Reading an interface on PilT, one variant at a time

Target, the twitching motility protein PilT from Eubacterium (possibly a single domain of it): MVDIICGERGQGKTKEMLQRANDSVADAKGAIVYIDKSPQHMYELNNQVRLINITEYPVESYEGFIGFVSGLLAGNYGIECVFIDSLIKVAHLEEGMISELVETLDKLSKDVKFVCSVSMKEDLLPDELKEKIIVSC
Starting binder, a 67-residue minibinder and the first baseline: SALERLLSRVKKPYDFIEGFFYGYLPIMIIDEKTGVPNYPIALKAKQALKALKPIVDFLEKKVKEEN

In silico complex, binder last:
Amino acid sequence: MVDIICGERGQGKTKEMLQRANDSVADAKGAIVYIDKSPQHMYELNNQVRLINITEYPVESYEGFIGFVSGLLAGNYGIECVFIDSLIKVAHLEEGMISELVETLDKLSKDVKFVCSVSMKEDLLPDELKEKIIVSC
Amino acid sequence: SALERLLSRVKKPYDFIEGFFYGYLPIMIIDEKTGVPNYPIALKAKQALKALKPIVDFLEKKVKEEN
């Protein structure tokens, strides 16, 4: 299952992402992972949320990113939810690739929820993804 | 170019396997069914990268020579 938080840069997506990650800890039955492109929000996350700074790893392509998420799930059966901040930059998405990525994430595991932030206005997202938007900032 | 397409056929799976190796490492949780971490798959991913690297390097060199 993939949920999308969308909106232009600076419109509150990261704040919404951090709040949802922290709120999920209280009722979590598995691990909460937060993938970001920097450590700058480390102190804003509950210490039970695992922050992964993806720039610490040689993940520089879309295929590398999909490999990374696949490896994460293969090594960690207890993950309940994965937050991916700045999805376009983190996944190295080019134009037209976001629908395929979301489909792939949705199929990687039926038990893991993905919550992704996307720096696009809602009306610019592909129509098939609009039903996955939980917040439009 | 034909060489760039050929490189892509090797580089894409290489990048996936590289990502897979590093994605496995940040959080290791015991295999629920066996109670043992699935470390051997990460090791095999690393071995595959080592085997593929010379091929990727060869093709990248050929692409650079074309440009």
Everything said here about structure or binding comes from a model's prediction; nothing has been measured in an experiment.

1. Q: The first variant carries K12Y, D15Y, I29D and D31S. On the binder's first helix, Lys12 lies against the target's Glu63 and Asp15 hydrogen-bonds to its Ser61. In the loop that follows, Ile29 only grazes Asn76 and Asp31 has no steady partner. What do the four replacements do together? A: The modelled interaction gets far weaker, and the baseline stays. The model cannot settle on a placement for this variant, so no new contacts can be read. One plausible factor is that tyrosine at 12 removes a positive charge facing the negative Glu63.

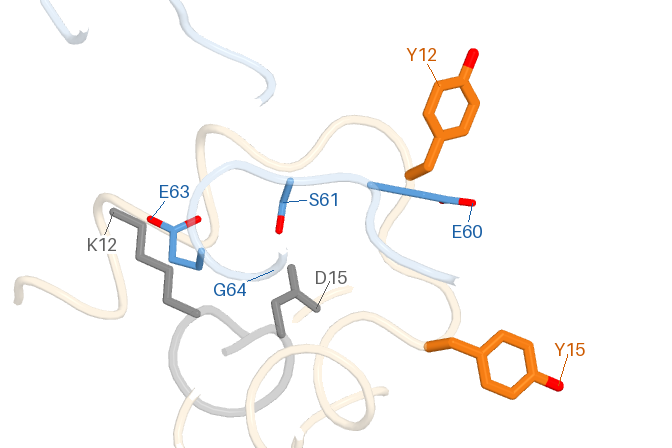
Close-up of K12Y and D15Y, laid onto the earlier design's pose, with old side chains gray, new ones orange and target residues Glu60, Ser61, Glu63 and Gly64 blue. Dashes in these pictures mark polar contacts in a single prediction; the text goes by what most predictions agree on, which may be fewer bonds.

2. Q: Now K12Q, F16L, Y22R and I27A are tried on the same baseline. Phe16 covers the target's Ile66 and Gly67, Tyr22 rests on Tyr57, Pro58 and Phe68, and Ile27 reaches Arg50, Leu72 and Asn76. Can smaller or more polar side chains do these jobs? A: The set is expected to hurt, and the baseline is kept. Gln12, Leu16 and Arg22 still touch their old partners, but Ala27 loses Arg50, while binder residues Glu18 and Pro26 lose Pro58 and Ile52. Probably the trimmed side chains bury less greasy surface.

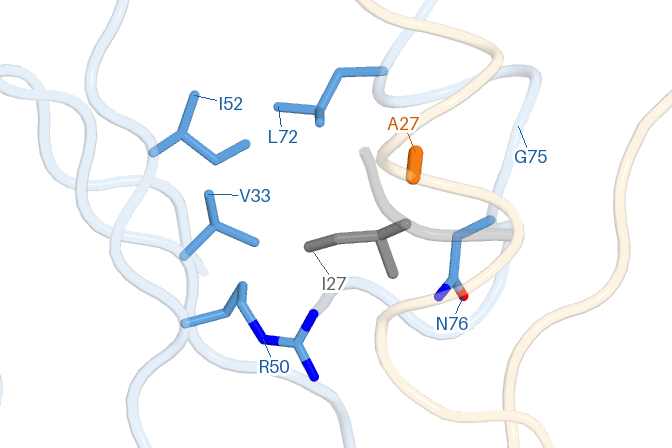
Close-up of I27A near target residues Val33, Arg50, Ile52, Leu72, Gly75 and Asn76.

3. Q: The next variant combines D15P, F20W, I27K and D31E. Phe20, in the middle of the helix, nestles against Gly67, Ser70, Gly71 and Ala74 on a target helix, and its backbone bonds to that of Gly67. Is there room for a larger ring, and for a lysine at 27? A: Predicted binding drops by a large margin, so the baseline does not move. No trustworthy placement emerges, and the blame cannot be divided among the four. Lysine at 27 would bring a positive charge towards the target's Arg50, which may contribute.

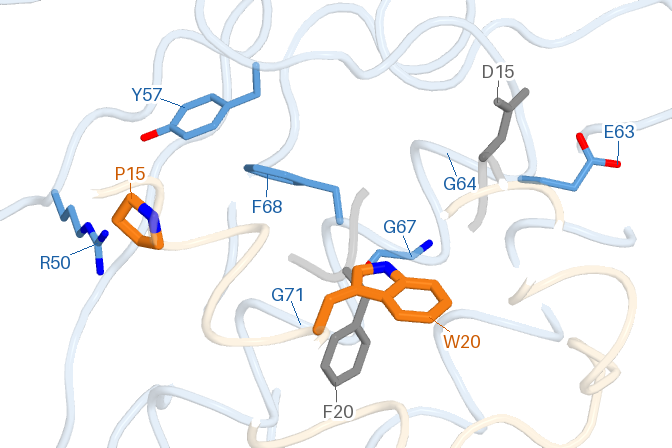
Close-up of D15P and F20W with target residues Arg50, Tyr57, Glu63, Gly64, Gly67, Phe68 and Gly71.

4. Q: Here K12R, G19M, F20L and P26R go in together. Gly19 has no side chain, and its backbone pairs with that of the target's Phe68. Pro26, at the far end of the helix, touches Ile52 and Tyr57 and makes a backbone hydrogen bond to Arg50. What follows? A: The variant is predicted to be far worse, and the baseline remains. Its pose is too uncertain to interpret. Methionine may be too bulky where glycine sat close to the target, though K12R, F20L and P26R are equally open to suspicion.

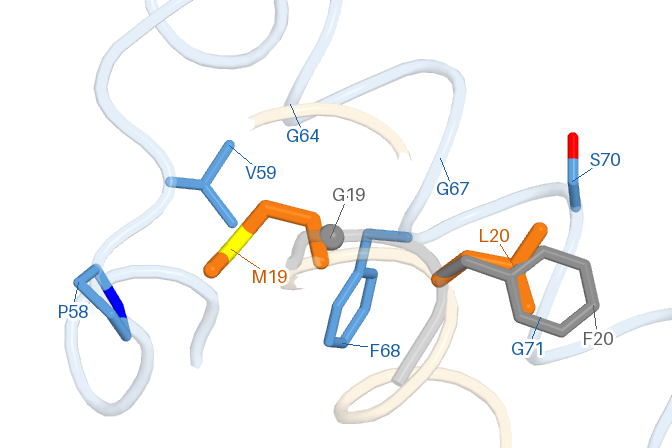
Close-up of G19M and F20L with target residues Pro58, Val59, Gly64, Gly67, Phe68, Ser70 and Gly71.

5. Q: K12D, P26N and D31T come next. The first turns the positive partner of Glu63 negative, the second swaps a rigid, apolar residue for a polar one, and the third changes a loop residue without a steady contact. How does the balance fall? A: The modelled interaction weakens greatly, and the baseline holds. Asp12 now only brushes Glu63, plausibly because like charges repel. Asn26 gains a hydrogen bond to Tyr57, and Arg9 forms a salt bridge with the target's Glu100, but Gly19 loses its backbone bond to Phe68.

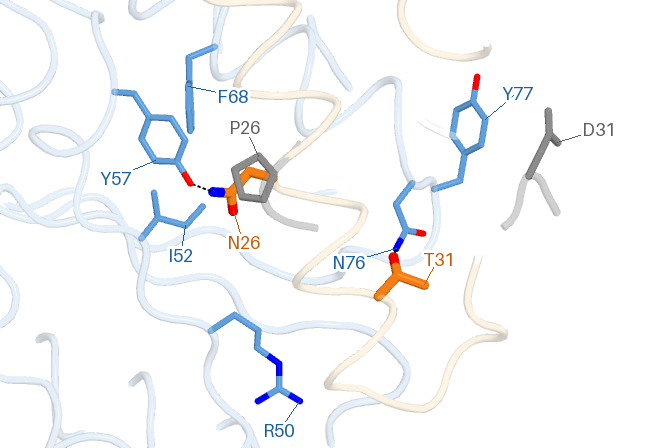
Close-up of P26N and D31T with target residues Arg50, Ile52, Tyr57, Phe68, Asn76 and Tyr77.

6. Q: This variant has K12M, E18D, I29L and E32D. Methionine is long like lysine but uncharged. Glu18 rests on Pro58, and aspartate is one carbon shorter. Positions 29 and 32 have little or no contact. Is length enough at 12, and is charge enough at 18? A: The prediction falls far below the baseline, which is retained. Met12 still covers Glu63 and even adds a backbone hydrogen bond to it, whereas Asp18 loses Pro58. Contact without a positive charge may be worth less beside Glu63.

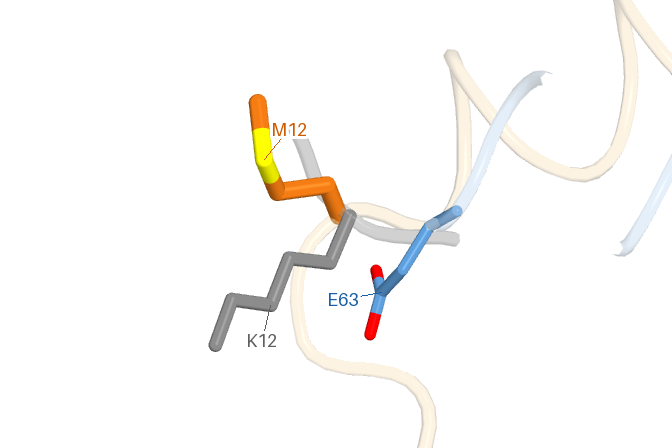
Close-up of K12M beside target residue Glu63.

7. Q: Consider D15E, G23H and Y24M. Gly23 shares a backbone hydrogen bond with the target's Leu72, while Tyr24 lies over Ala74 and Gly75. Glutamate keeps the charge of Asp15 but is longer. Will the helix still sit in place? A: By the model's estimate it binds much less well, and the baseline is unchanged. The model gives no dependable arrangement. A plausible difficulty is size, since histidine puts a large side chain where there was none.

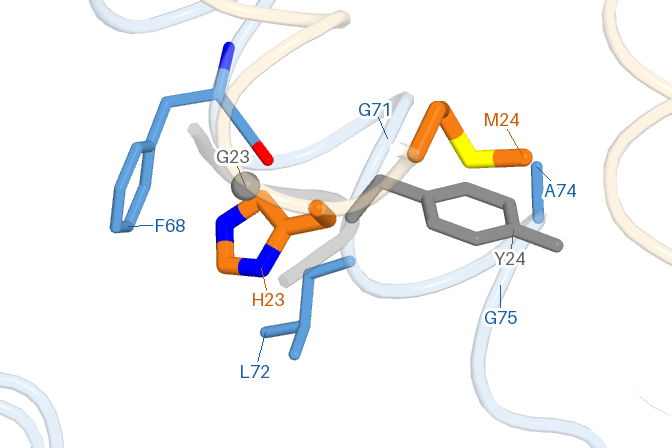
Close-up of G23H and Y24M with target residues Phe68, Gly71, Leu72, Ala74 and Gly75.

8. Q: K12A, E18A and D31M cut two charged helix residues back to alanine and put a greasy residue in the loop. Lys12 faces Glu63, Glu18 touches Pro58, and Asp31 touches nothing steadily. What is lost? A: A great deal, according to the prediction, so the baseline stands. Ala12 still meets Glu63, but Ala18 no longer reaches Pro58, and Pro26 lets go of both Ile52 and Tyr57. Asp15 also ends up near Glu63, an unfavorable pairing of negative charges that Lys12 is no longer there to offset.

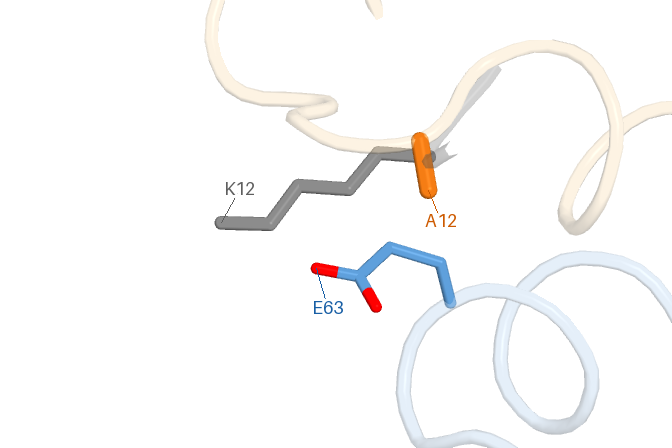
Close-up of K12A beside target residue Glu63.

9. Q: Y22I, I29L and D31R test whether a branched, greasy residue can stand in for Tyr22 against Tyr57, Pro58 and Phe68, alongside two loop changes. Can it? A: The modelled interaction becomes far weaker, and the baseline carries on. Oddly, Ile22 keeps all three partners and adds Val59. Elsewhere, Glu18 loses Pro58 and Pro26 loses Ile52. Losing the aromatic ring may matter, but the contacts do not fully explain so large a fall.

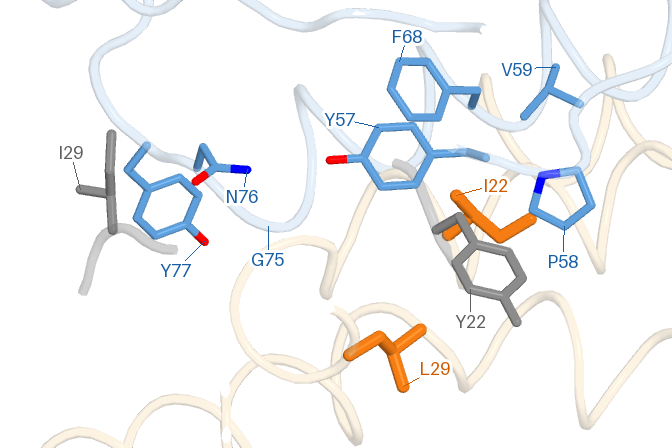
Close-up of Y22I and I29L with target residues Tyr57, Pro58, Val59, Phe68, Gly75, Asn76 and Tyr77.

10. Q: A2K, D15N, E18R and I29G are next. Asparagine is nearly the shape of aspartate without its charge, and arginine reverses the charge at 18. Ala2 is away from the target. Does Ser61 still find its partner? A: The variant is expected to hurt, so the baseline is not replaced. Asn15 merely skims Ser61, Glu63 and Gly64, without the former hydrogen bond, while Arg18 keeps Pro58 and Phe16 gains Glu63. The lost hydrogen bond is a likely contributor, though not an isolated one.

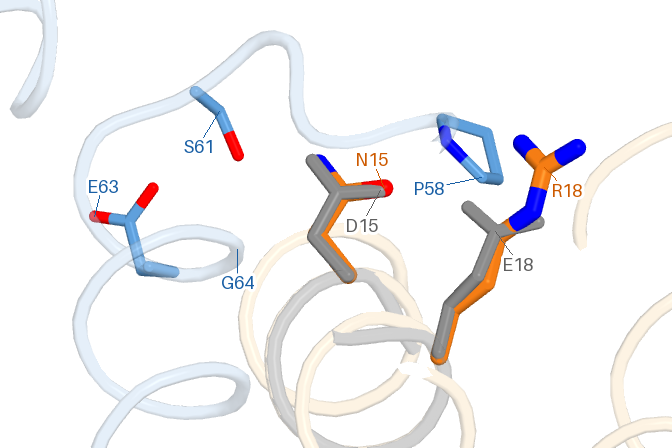
Close-up of D15N and E18R with target residues Pro58, Ser61, Glu63 and Gly64.

11. Q: K12E, I27V and M28Y put a negative residue opposite Glu63, shorten Ile27 slightly, and place a ring at 28, where methionine just reaches Asn76. What does the model make of it? A: It predicts weaker binding, and the baseline survives. Glu12 sits close to Glu63 with the same charge, a probable source of repulsion. Val27 barely meets Asn76 and loses Arg50 and Leu72, Pro26 drops Ile52, and Tyr28 gains nothing.

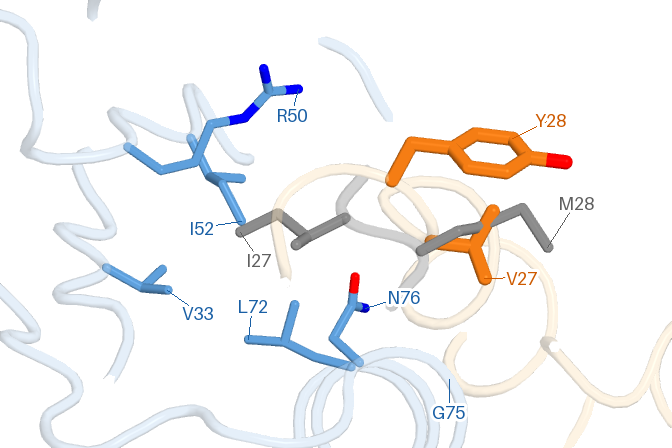
Close-up of I27V and M28Y with target residues Val33, Arg50, Ile52, Leu72, Gly75 and Asn76.

12. Q: K12H, G23V, Y24H and M28Q again touch the stretch beside Leu72, Ala74 and Gly75, this time with a branched residue at 23 and a smaller, more polar ring at 24. Does the fit survive? A: The model scores this far lower than the baseline, which is kept, and its placement is unreliable. Valine's bulk in place of glycine is one possible cause among four.

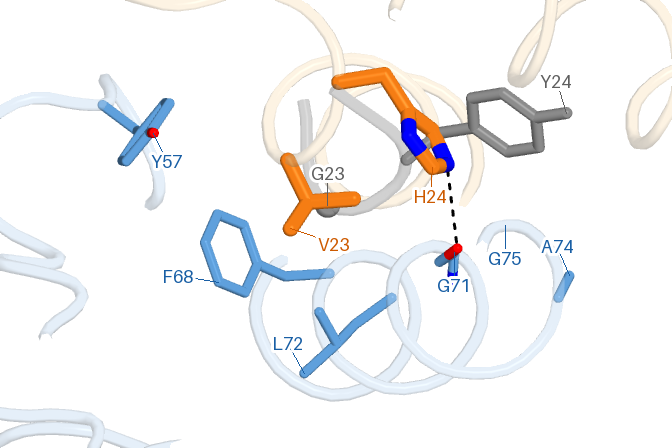
Close-up of G23V and Y24H with target residues Tyr57, Phe68, Gly71, Leu72, Ala74 and Gly75.

13. Q: F16L, E18D, G19D and I29F fall mostly on one stretch of helix, which meets Pro58, Ile66, Gly67 and Phe68. What happens when Gly19 gains a charged side chain and Phe16 loses its ring? A: Predicted binding collapses, and the baseline stays where it is. No clear pose remains to examine. A charge placed near the greasy Phe68 would plausibly be costly, but the other replacements may share the blame.

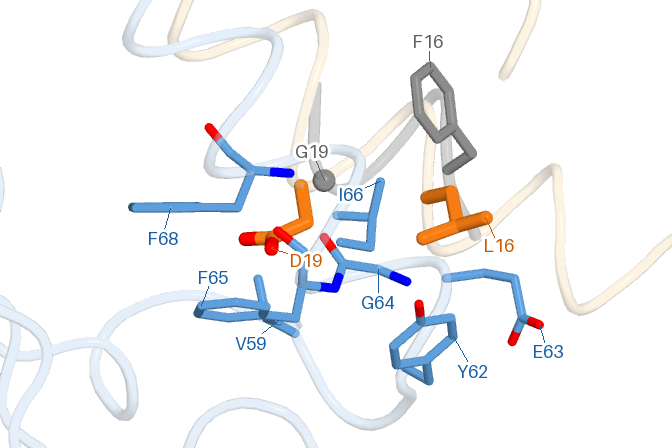
Close-up of F16L and G19D, laid onto the earlier design's pose, with target residues Val59, Tyr62, Glu63, Gly64, Phe65, Ile66 and Phe68.

14. Q: K12A, F16M, Y24F and E32I replace a charge, a ring and a hydroxyl, plus a loop residue that touches nothing. Do the greasy contacts hold? A: Only in part: the modelled interaction gets weaker, and the baseline remains. Met16 touches Glu63 and Ile66 but not Gly67, and Phe24 keeps Gly75 but not Ala74. Asp15 again sits near Glu63, and without Lys12 that negative pair probably costs more.

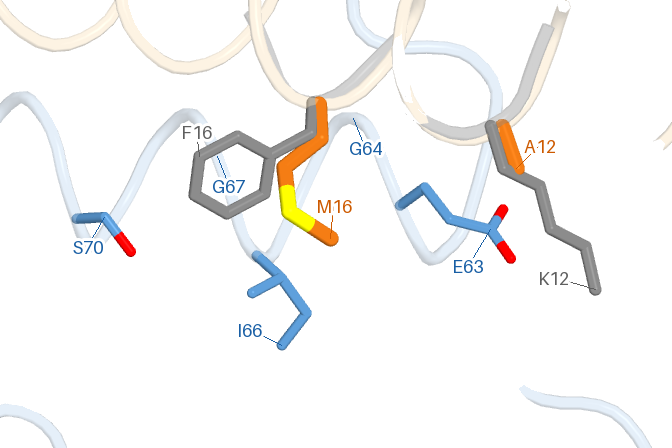
Close-up of K12A and F16M with target residues Glu63, Gly64, Ile66, Gly67 and Ser70.

15. Q: F16Y, P26I, I27V and E32R add a hydroxyl to the ring at 16, and exchange proline for a greasy, branched residue at 26. Do these changes move the prediction? A: Hardly at all; it comes out about level, and the baseline is not replaced. Tyr16 keeps its contacts and gains a hydrogen bond to Ser70, and Ile26 reaches Ile52, Tyr57, Phe68 and Leu72. Against that, Pro26's bond to Arg50 and Gly19's to Phe68 disappear, so gains and losses may roughly cancel.

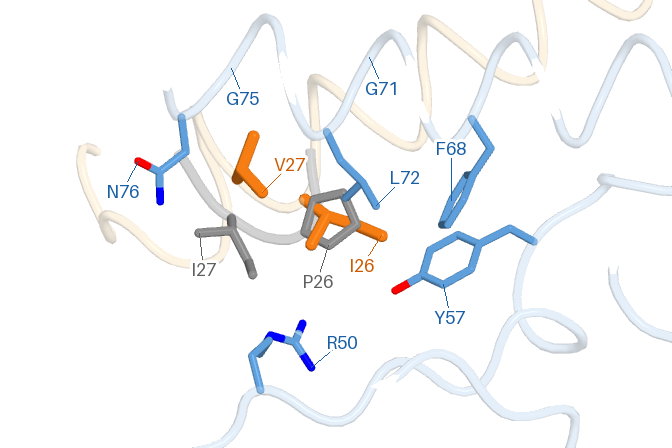
Close-up of P26I and I27V with target residues Arg50, Tyr57, Phe68, Gly71, Leu72, Gly75 and Asn76.

16. Q: P13I, P26H and E66M include just one replacement at the interface. Positions 13, on the first helix, and 66, on the second, have no steady target contact. What can histidine do at 26 that proline cannot? A: The variant is expected to help, and it becomes the new baseline. His26 touches Ile52, Tyr57 and Leu72 and hydrogen-bonds to Tyr57, although proline's backbone bond to Arg50 is gone. A ring that is also polar suits this mixed patch, which may explain the gain, but the two distant changes are not ruled out.

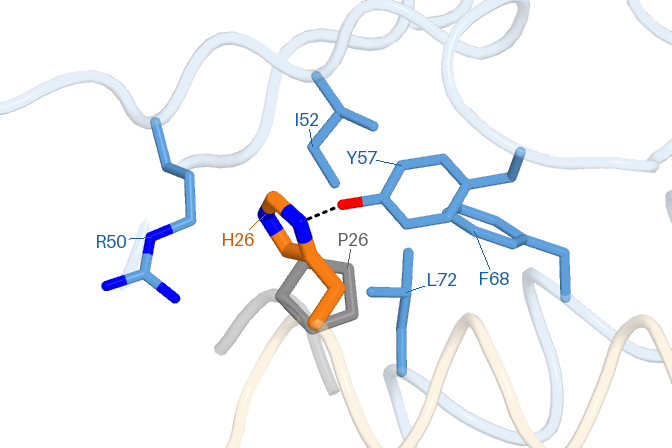
Close-up of P26H with target residues Arg50, Ile52, Tyr57, Phe68 and Leu72.

17. Q: On the new baseline, G19D, Y22F and Y24F are introduced. Tyr22 touches Tyr57, Pro58 and Phe68, and Tyr24 now covers Gly71 as well as Ala74 and Gly75. Phenylalanine keeps both rings but drops their hydroxyls. Is that tolerated beside an aspartate at 19? A: The model predicts a steep loss, so the histidine-bearing baseline stays. The pose is too poorly defined to show why. Aspartate's charge near Phe68 is a reasonable suspect, but nothing separates it from the lost hydroxyls.

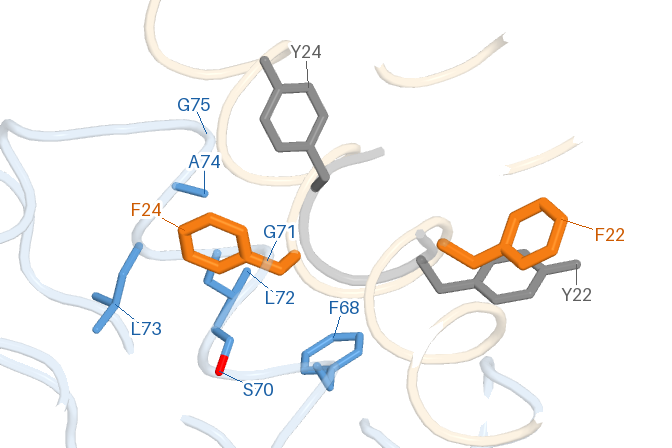
Close-up of Y22F and Y24F, laid onto the earlier design's pose, with target residues Phe68, Ser70, Gly71, Leu72, Leu73, Ala74 and Gly75.

18. Q: D15N, E18R, H26W and K33E put a larger, greasier ring where His26 meets Ile52, Tyr57 and Leu72, and bring back the pair of replacements at 15 and 18 seen earlier. Does more ring mean more grip? A: Not by this prediction, which is weaker, so the baseline is unchanged. Trp26 reaches Val33, Arg50, Ile52 and Leu72 but gives up Tyr57 and its hydrogen bond. Asn15 again loses the bond to Ser61, so tryptophan alone cannot be blamed.

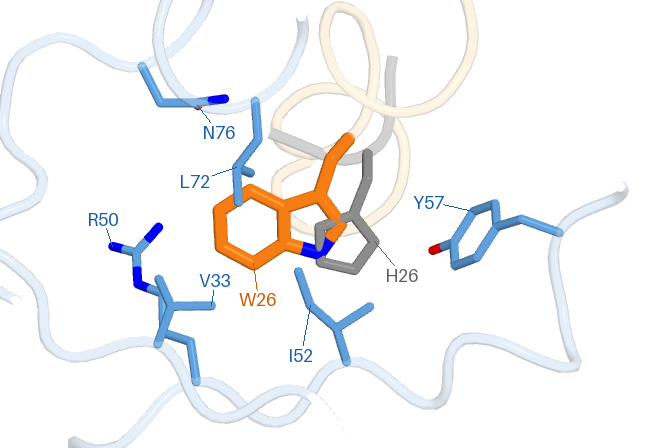
Close-up of H26W with target residues Val33, Arg50, Ile52, Tyr57, Leu72 and Asn76.

19. Q: E18Q, G23A, I29G and L43F remove a charge beside Pro58 and add a single methyl group at 23, where glycine lightly touches Phe68, Gly71 and Leu72. Positions 29 and 43 have no steady contact. How does this compare? A: The modelled interaction becomes far stronger, and this variant is the new baseline. Gln18 keeps Pro58, Ala23 settles firmly against its three neighbors, and His26 adds a hydrogen bond to Arg50, despite a few contacts lost at 22, 24 and 27. The small, greasy methyl probably helps beside Phe68 and Leu72, though its share is not isolated.

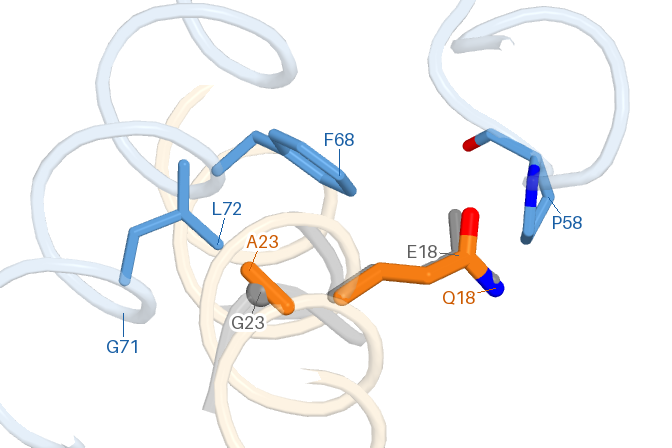
Close-up of E18Q and G23A with target residues Pro58, Phe68, Gly71 and Leu72.

This last baseline is the best design overall, predicted to be far better than the start. It carries P13I, E18Q, G23A, P26H, I29G, L43F and E66M.

Final binder: SALERLLSRVKKIYDFIQGFFYAYLHIMGIDEKTGVPNYPIAFKAKQALKALKPIVDFLEKKVKEMN

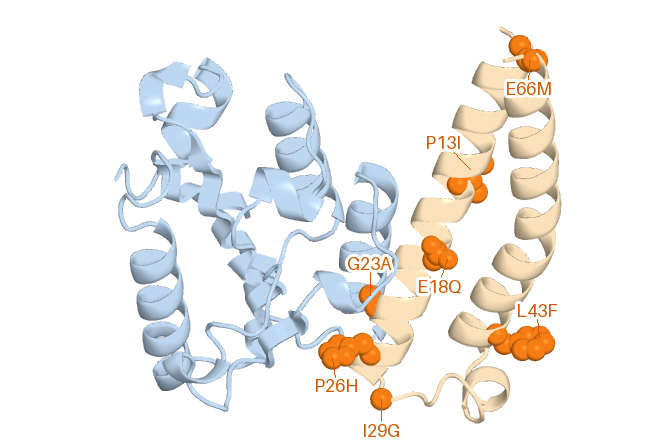
The whole final complex, with the target pale blue, the binder pale orange and the side chains that differ from the start shown as orange spheres.

What does this target want from a binder? The predictions favor one helix, roughly residues 12 to 28, lying across the target's 57–76 stretch and reaching Arg50 and Ile52. At 12 they favor lysine facing Glu63: every variant replacing it falls, and an acid there invites repulsion. At 15 they favor aspartate, with its hydrogen bond to Ser61. Position 16 wants an aromatic ring; tyrosine appears in a variant that holds level, leucine and methionine only in weaker ones. Position 18 suits a side chain long enough to reach Pro58, with glutamine in the best design.

Phe20, Tyr22 and Tyr24 are best left alone, since every variant that changes them is predicted to be weaker. Gly19 should stay bare, while 23 accepts alanine but appears in far weaker variants with valine or histidine. At 26, histidine looks best, isoleucine neutral, and arginine, asparagine and tryptophan appear only in weaker variants. At 27, isoleucine is the safe choice, and lysine near Arg50 looks risky. Because replacements were always tested in groups, these are leanings rather than proofs.